The starting design was a nanobody that sat against a helix and nearby loops of a histidine triad (HIT) protein from Sutterellaceae.

The target sequence: MSENCPLCALPAGQILWQDELVCVINPGENRIPGFTRVVLKKHIAEMSALSEKERIHVMNAVNAVETLMLRMMRPDKVNLASLGNMVPHLHWHVIPRWKNDPWFPDSVWSAARRSDNAADTKARQLLAEQFFKALPRALNAAFQ

The starting nanobody: EVQLVESGGGLVQAGGSLRLSCVASGIILENSVLAWYRQPPGNERDWVATIHLDKSVYADSVKGRFTVSRDNAKNTLYLQMNSLEPEDTATYYCWDYFQRIWGQGTLVTVSS

This is the structural model for those sequences.
């Protein structure tokens, strides 16, 4: 059932932090520096199939990621999206957004409205590297 | 008021070195993302280097010759330019990503 699911067997290099229930990963989205996913370890498609404690745990991880992202990267907005049409294995996208990013105000899955700003992209890539380095400590603190 | 002021430009012979400074006021540089850009005569502004915390990245044209650094106590960004070439002739600007501000620039002329 889960042998063909890309989220059931995550590359170790993508994993930023994990516990018994979730993995927090860097999926390598170069055009969207800081793009993060919170992936449920169990192969379950929908939030409503989780217990209340599990749902709270997942969203606490999502909120810890968002909180650090706001502090360290200072995006204009954070988008939270579960979706899952392509991969029906529960995961939350945590996406930093800027008013001048290629898609704003549309979703990052829409047609781009403008080109990347090269200077901003480089600055955001450096911010994202430090954000990813800090995530394990922030997630440990959120669950201790 | 937030302000960035570059200095240290001048005339230098090819192969020489210069160190540019960018002093900030009204902002603490330590936590910001800072960059150096340069504008050759008659051309558009080109990216040179960016620094955030302990990480620096460079344009291919300057890699190995230029080093960006900061002195947090002096609230100053530096660009050490070695092995200068005539193609490095430009007005050099510092830029703060979070504040979206530029300095006034400092001219570097490299003679052959």
């Amino acid at each position: 059932m889960s042998e063909n699911c890309p989220l059931c067997a995550l590359p170790a290099g993508q994993i930023l932090w994990q516990d018994e229930l979730v993995c927090v990963i860097n999926p390598g989205e170069n055009r969207i520096p800081g793009f993060t996913r919170v992936v449920l370890k169990k192969h379950i498609a929908e939030m409503s199939a989780l217990s209340e404690k599990e749902r709270i745990h997942v969203m606490n991880a999502v909120n810890a990621v968002e909180t650090l992202m706001l502090r360290m990267m200072r995006p204009d907005k954070v988008n939270l999206a579960s979706l899952g049409n392509m991969v029906p294995h529960l995961h939350w996208h945590v996406i930093p957004r800027w008013k001048n990013d290629p898609w704003f105000p549309d979703s990052v899955w829409s047609a781009a409205r403008r080109s990347d700003n090269a200077a901003d992209t480089k600055a955001r890539q450096l911010l994202a590297e430090q954000f990813f380095k800090a995530l394990p400590r922030a997630l440990n603190a959120a669950f201790q | 008021e937030v302000q960035l002021v570059e200095s240290g430009g001048g005339l230098v012979q090819a192969g020489g070195s210069l160190r540019l400074s960018c002093v900030a006021s009204g902002i603490i540089l330590e936590n910001s993302v800072l960059a150096w850009y340069r504008q050759p005569p008659g051309n558009e502004r080109d990216w040179v280097a960016t620094i955030h915390l302990d990480k620096s990245v460079y344009a291919d044209s300057v890699k190995g010759r230029f080093t960006v650094s900061r002195d947090n106590a002096k609230n100053t960004l530096y660009l050490q330019m070695n092995s200068l070439e005539p193609e490095d002739t430009a007005t050099y600007y510092c830029w703060d990503y979070f504040q979206r501000i530029w300095g006034q620039g400092t001219l570097v002329t490299v003679s052959s």

All structures and binding effects described here were computed rather than measured. Residues are numbered sequentially along each chain, not by an antibody scheme.

The nanobody's framework residues Tyr37 and Trp47 rested on target Ala119 and Lys122, while Val33 in CDR1 met Ala123 and Leu127. CDR2 gathered around target Leu126. In CDR3, Trp95 touched target Ala119, Tyr97 lay along the helix, Phe98 reached Arg74 and Leu127, and Arg100 paired with Asp120. This design was the first incumbent, the best so far, from which a mutant was made and against which it was judged.

The takeaway for p.Phe98Val was that predicted binding deteriorated sharply. The binder's aromatic ring had lain against target Arg74 and Leu127, and with valine the nanobody could not be placed reliably. A short, branched side chain probably could not span the gap between loop and helix.

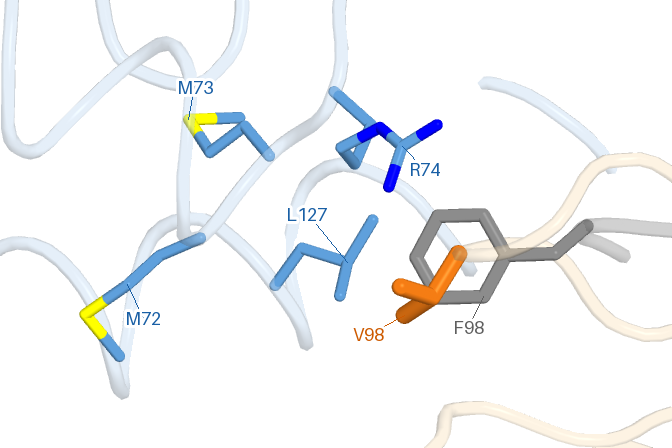
The p.Phe98Val site, with the old side chain gray, the new one orange, and target Met72, Met73, Arg74 and Leu127 blue. Here and below, any dashes link polar atoms that lie close in one sampled model; the text goes by what most predictions agree on, which may be fewer bonds.

Once p.Lys55Asp and p.Arg100Tyr were made, the modelled interaction was strengthened, and this mutant became the incumbent. In CDR2, position 55 exchanged contact with target Leu126 and a salt bridge to Glu129 for a hydrogen bond to Gln130. Binder His52 also gained hydrogen bonds to Gln130, while Leu53 lost touch with it. Tyr100 replaced arginine's salt bridge to target Asp120 with packing and a hydrogen bond, perhaps relieving repulsion from target Arg124. Neither substitution could be credited alone.

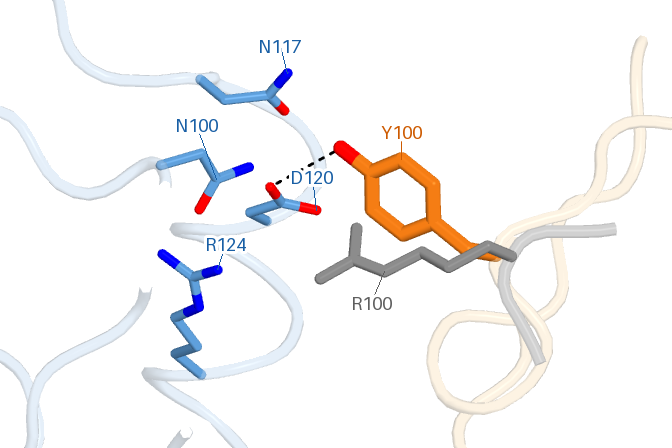
The p.Arg100Tyr site beside target Asn100, Asn117, Asp120 and Arg124.

The p.His52Tyr mutant was predicted to bind about as well as the incumbent and was not kept. Tyrosine preserved this CDR2 position's packing against target Leu126, Leu127 and Gln130 but lost the hydrogen bonds to Gln130. Binder Leu53 regained contact with Gln130, and Asp55 sat near the similarly charged target Glu129. Gains and losses may have cancelled.

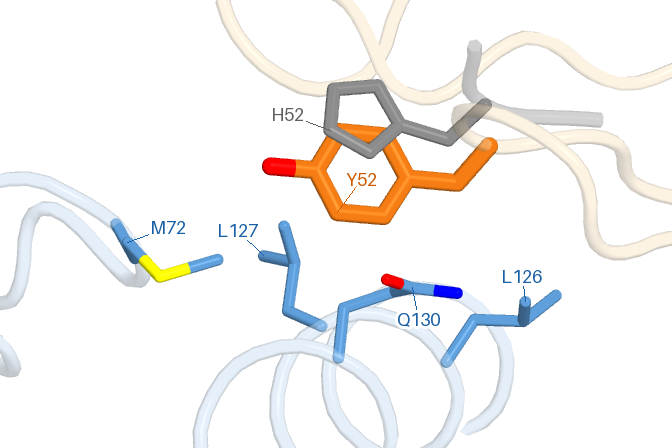
The p.His52Tyr site with target Met72, Leu126, Leu127 and Gln130.

The bottom line on p.Ile51Val was improved predicted binding, so it was carried forward. Both isoleucine and the smaller valine only grazed target Leu126 from CDR2, leaving the gain unexplained by contacts.

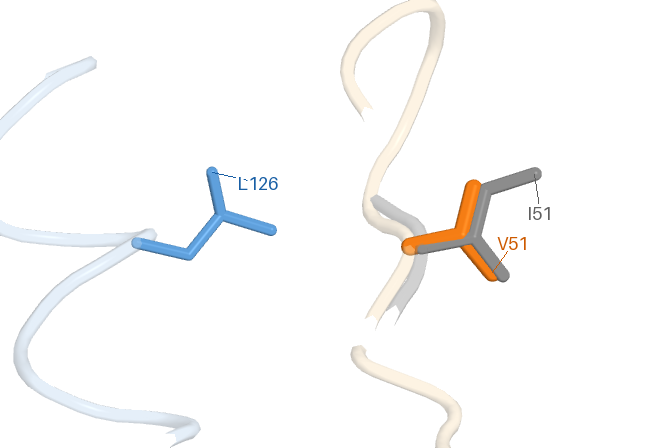
The p.Ile51Val site near target Leu126.

Next came p.Tyr100Phe, which hurt predicted binding badly. Binder Tyr100 had leaned on target Asp120 and hydrogen-bonded to it, and the mutant had no dependable bound arrangement. Phenylalanine lacks only the hydroxyl, suggesting that the target's carboxylate needed a polar partner here.

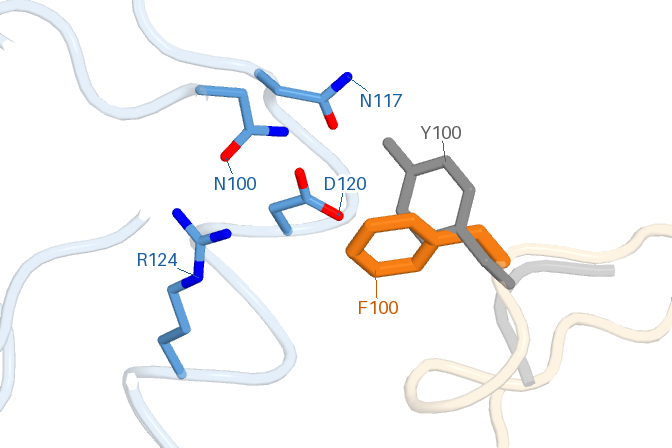
The p.Tyr100Phe mutant laid onto the earlier pose, with target Asn100, Asn117, Asp120 and Arg124.

For p.Tyr97Leu with p.Tyr100Phe, the takeaway was a steep fall in computed binding. Binder Tyr97 had hydrogen-bonded to target Trp98 and Arg124 and fitted against Asp120, Ala123, Arg124 and Leu127. With both CDR3 hydroxyls gone, no convincing complex emerged. Since p.Tyr100Phe was already damaging alone, leucine's share remained unknown.

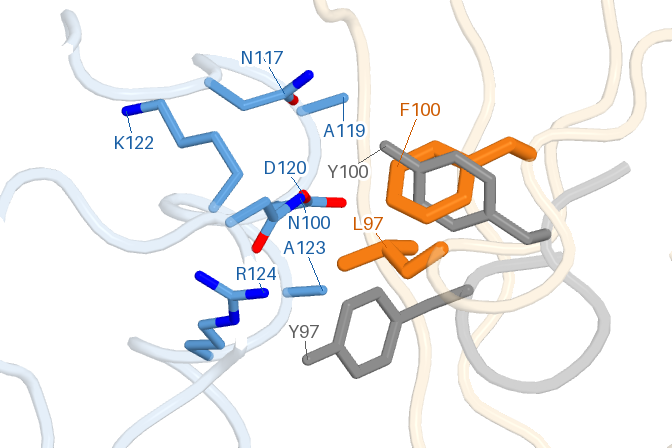
The p.Tyr97Leu and p.Tyr100Phe pair on the earlier pose, near target Asp120, Ala123 and Arg124.

Once p.Val51Trp and p.Phe98Trp were introduced, the predicted interaction was severely undermined. Binder Val51 had scarcely reached target Leu126, whereas Phe98 had fitted against Arg74 and Leu127. With two tryptophans, the nanobody's placement became uncertain. Either bulky ring might have crowded its surroundings.

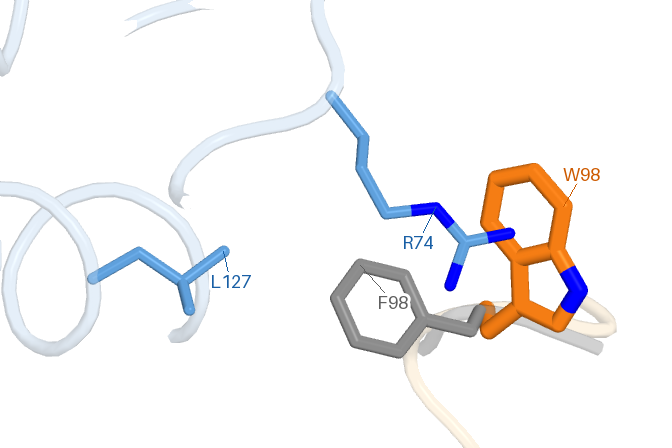
The p.Phe98Trp substitution overlaid on the earlier pose, with target Arg74 and Leu127.

The mutant carrying p.Leu53Asn and p.Asp55Glu was expected to bind far worse. In CDR2, Leu53 had lacked a steady partner, and asparagine merely brushed target Gln130. Glu55 kept the hydrogen bond to Gln130, packed against it and added a salt bridge to target Lys133. These apparent gains did not explain the loss, a reminder that extra contacts need not make a better design.

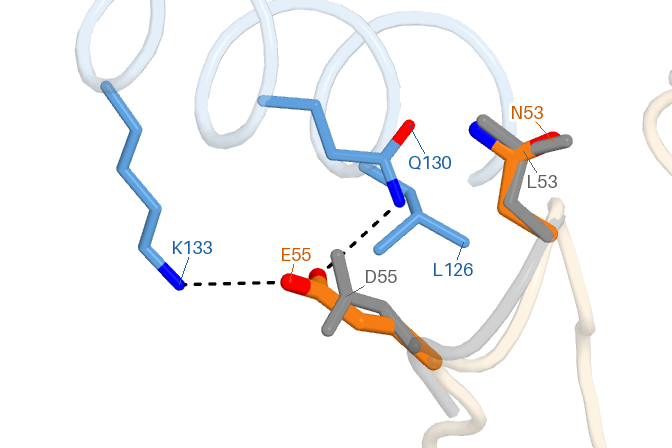
The p.Leu53Asn and p.Asp55Glu sites with target Leu126, Gln130 and Lys133.

The bottom line on p.Tyr100Lys was essentially unchanged predicted binding, so tyrosine stayed. Lysine formed a salt bridge with target Asp120 but brought positive charge near Arg124, and binder Phe98 lost contact with target Leu127. Unlike phenylalanine, both lysine and tyrosine can donate a hydrogen bond to aspartate, which may be why either served.

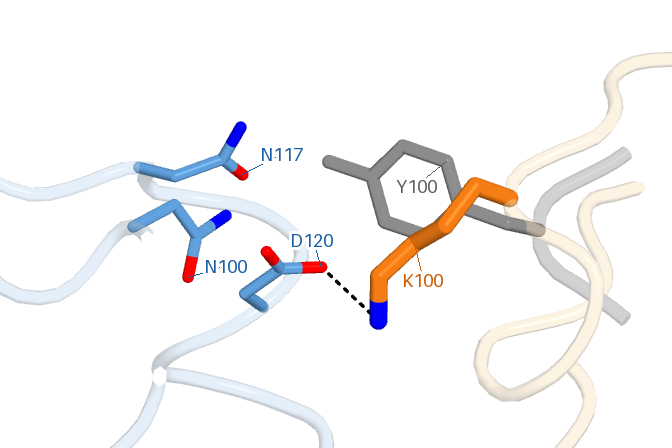
The p.Tyr100Lys site with target Asn100, Asn117 and Asp120.

Consider p.Val33Ile, which greatly hurt modelled binding. Valine in CDR1 had nestled against target Ala123 and Leu127, and with isoleucine no trustworthy placement was found. The substitution adds just one carbon, so this spot probably had little spare room.

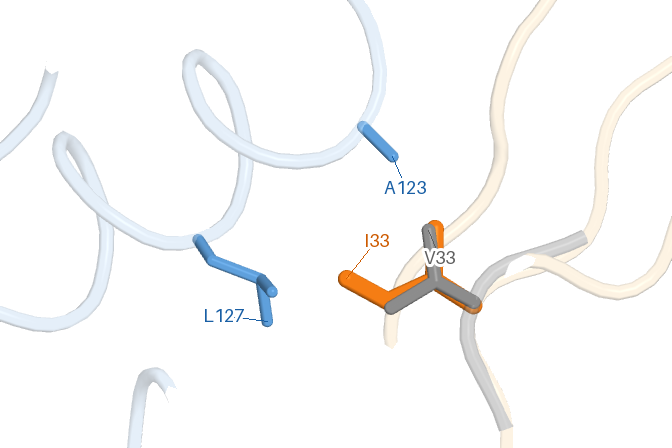
The p.Val33Ile mutant superimposed on the earlier pose, with target Ala123 and Leu127.

The takeaway for p.Tyr97Arg with p.Tyr100Ile was that predicted binding deteriorated greatly. The binder's two tyrosines had engaged target Trp98, Asp120 and Arg124, and their replacements left the binding geometry unresolved. Arginine may have been repelled by Arg124, and isoleucine's side chain cannot hydrogen-bond to Asp120, but these effects could not be separated.

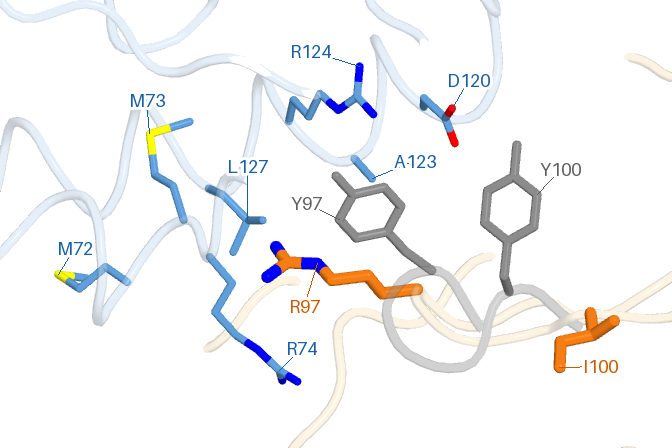
The p.Tyr97Arg and p.Tyr100Ile pair on the earlier pose, near target Arg74, Asp120, Arg124 and Leu127.

Once p.Asp55Thr was made, the computed interaction was weakened. Threonine retained the hydrogen bond to target Gln130 and touched Leu126, while binder Leu53 and Val57 picked up contacts with Gln130 and Leu126, respectively. Binder His52, however, lost its hydrogen bonds to Gln130. That may have contributed, although p.His52Tyr had shed the same bonds without a net cost.

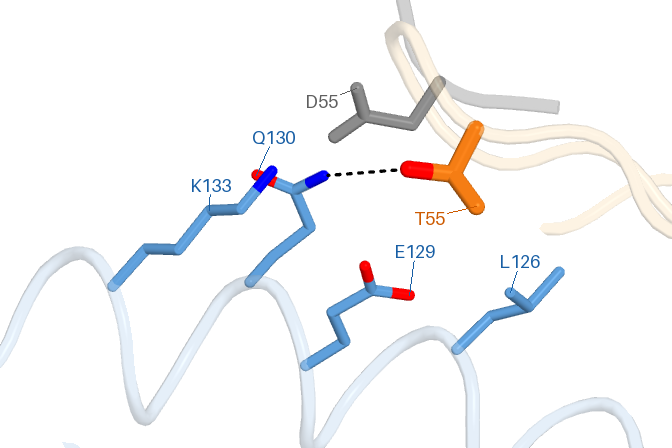
The p.Asp55Thr site with target Leu126, Glu129, Gln130 and Lys133.

The p.Thr50Leu mutant was predicted to bind better and became the incumbent. From CDR2, threonine had touched only target Leu126, whereas leucine also reached Lys122 and Ala123. The longer, nonpolar side chain probably covered this face of the helix more fully, since even lysine offers a hydrocarbon stalk to pack against.

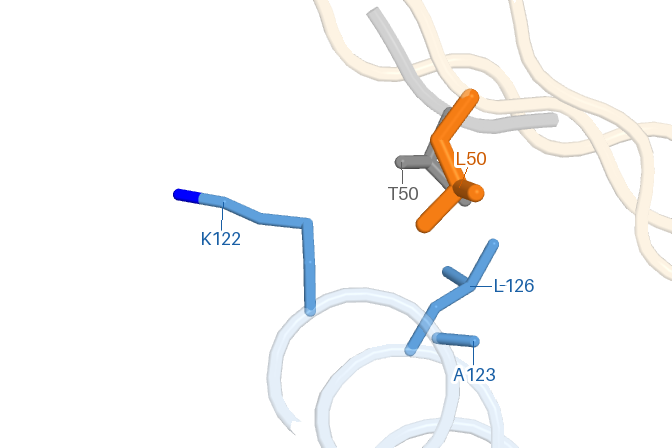
The p.Thr50Leu site with target Lys122, Ala123 and Leu126.

The bottom line on p.Tyr97Phe with p.Tyr100Phe was much poorer predicted binding. In the incumbent, Tyr97 hydrogen-bonded to target Arg124 and Tyr100 to Asp120. Keeping the rings without their hydroxyls gave no credible complex, though the substitution at position 100 could have accounted for that alone.

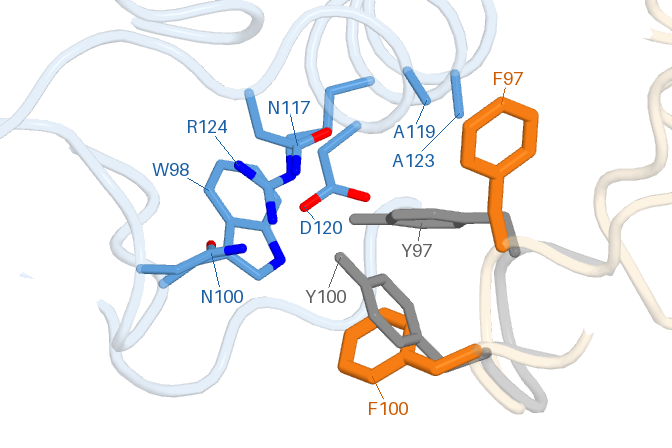
The p.Tyr97Phe and p.Tyr100Phe pair on the earlier pose, near target Trp98, Asp120 and Arg124.

Then came p.Phe98His, which hurt computed binding severely. Binder Phe98 had bridged target Arg74 and Leu127, but the mutant could not be positioned with confidence. Taken with the valine result, the effect of this smaller, more polar ring suggested that the site needed both size and hydrophobicity.

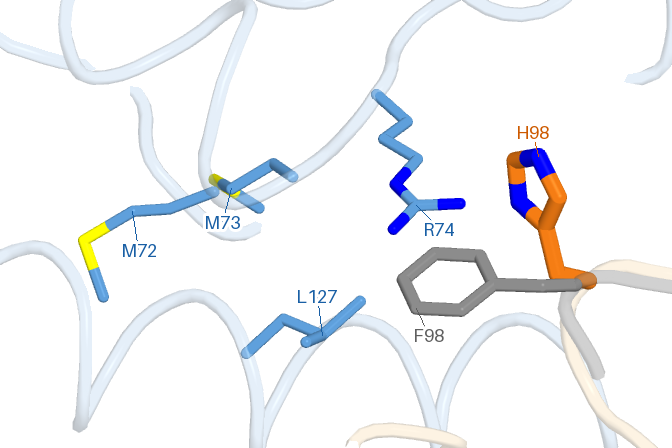
The p.Phe98His mutant laid onto the earlier pose, with target Met72, Met73, Arg74 and Leu127.

The takeaway for p.Trp95His was a large drop in predicted binding. The CDR3 tryptophan had covered target Ala119 and Ala123. With histidine the nanobody sat differently, and the new side chain only skimmed target Arg74. The broad indole ring may have helped seat the binder over the two small alanines.

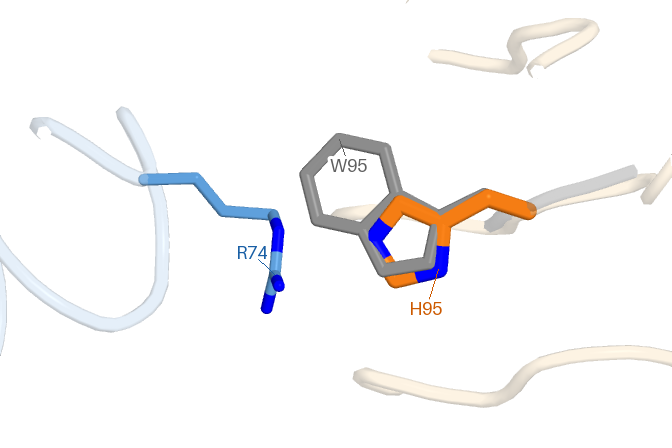
The p.Trp95His site with target Arg74, the old binder laid onto the new pose.

The best design overall carried p.Thr50Leu, p.Ile51Val, p.Lys55Asp and p.Arg100Tyr. It was predicted to bind far better than the start, with a confidently modelled interface.

Its sequence: EVQLVESGGGLVQAGGSLRLSCVASGIILENSVLAWYRQPPGNERDWVALVHLDDSVYADSVKGRFTVSRDNAKNTLYLQMNSLEPEDTATYYCWDYFQYIWGQGTLVTVSS

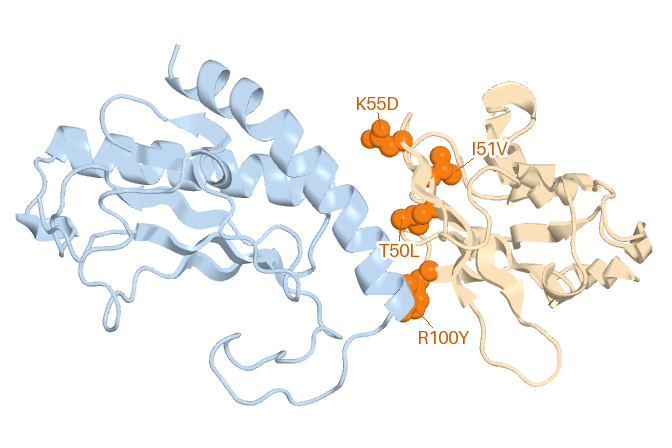
The whole final complex, with the target pale blue, the binder pale orange and side chains that differ from the start as orange spheres.

The predictions favored a binder that laid closely fitting hydrophobic side chains along target Ala119, Ala123, Leu126 and Leu127. That meant a compact valine at binder position 33, leucine at 50, tryptophan at 95 and phenylalanine at 98, which also reached target Arg74. Valine was preferred to isoleucine at 51, for reasons the contacts did not reveal.

Around this core, the predictions favored polar partners: tyrosine or lysine at binder position 100 for target Asp120, aspartate at 55 for Gln130, and histidine or tyrosine at 52 against Leu126, Leu127 and Gln130. Binder Tyr97 combined packing with a hydrogen bond to target Arg124 and looked worth keeping, although it was never changed alone. The changes to avoid were extra bulk at 33, smaller or more polar side chains at 95 and 98, threonine at 55, asparagine at 53 together with glutamate at 55, and a purely nonpolar side chain at 100.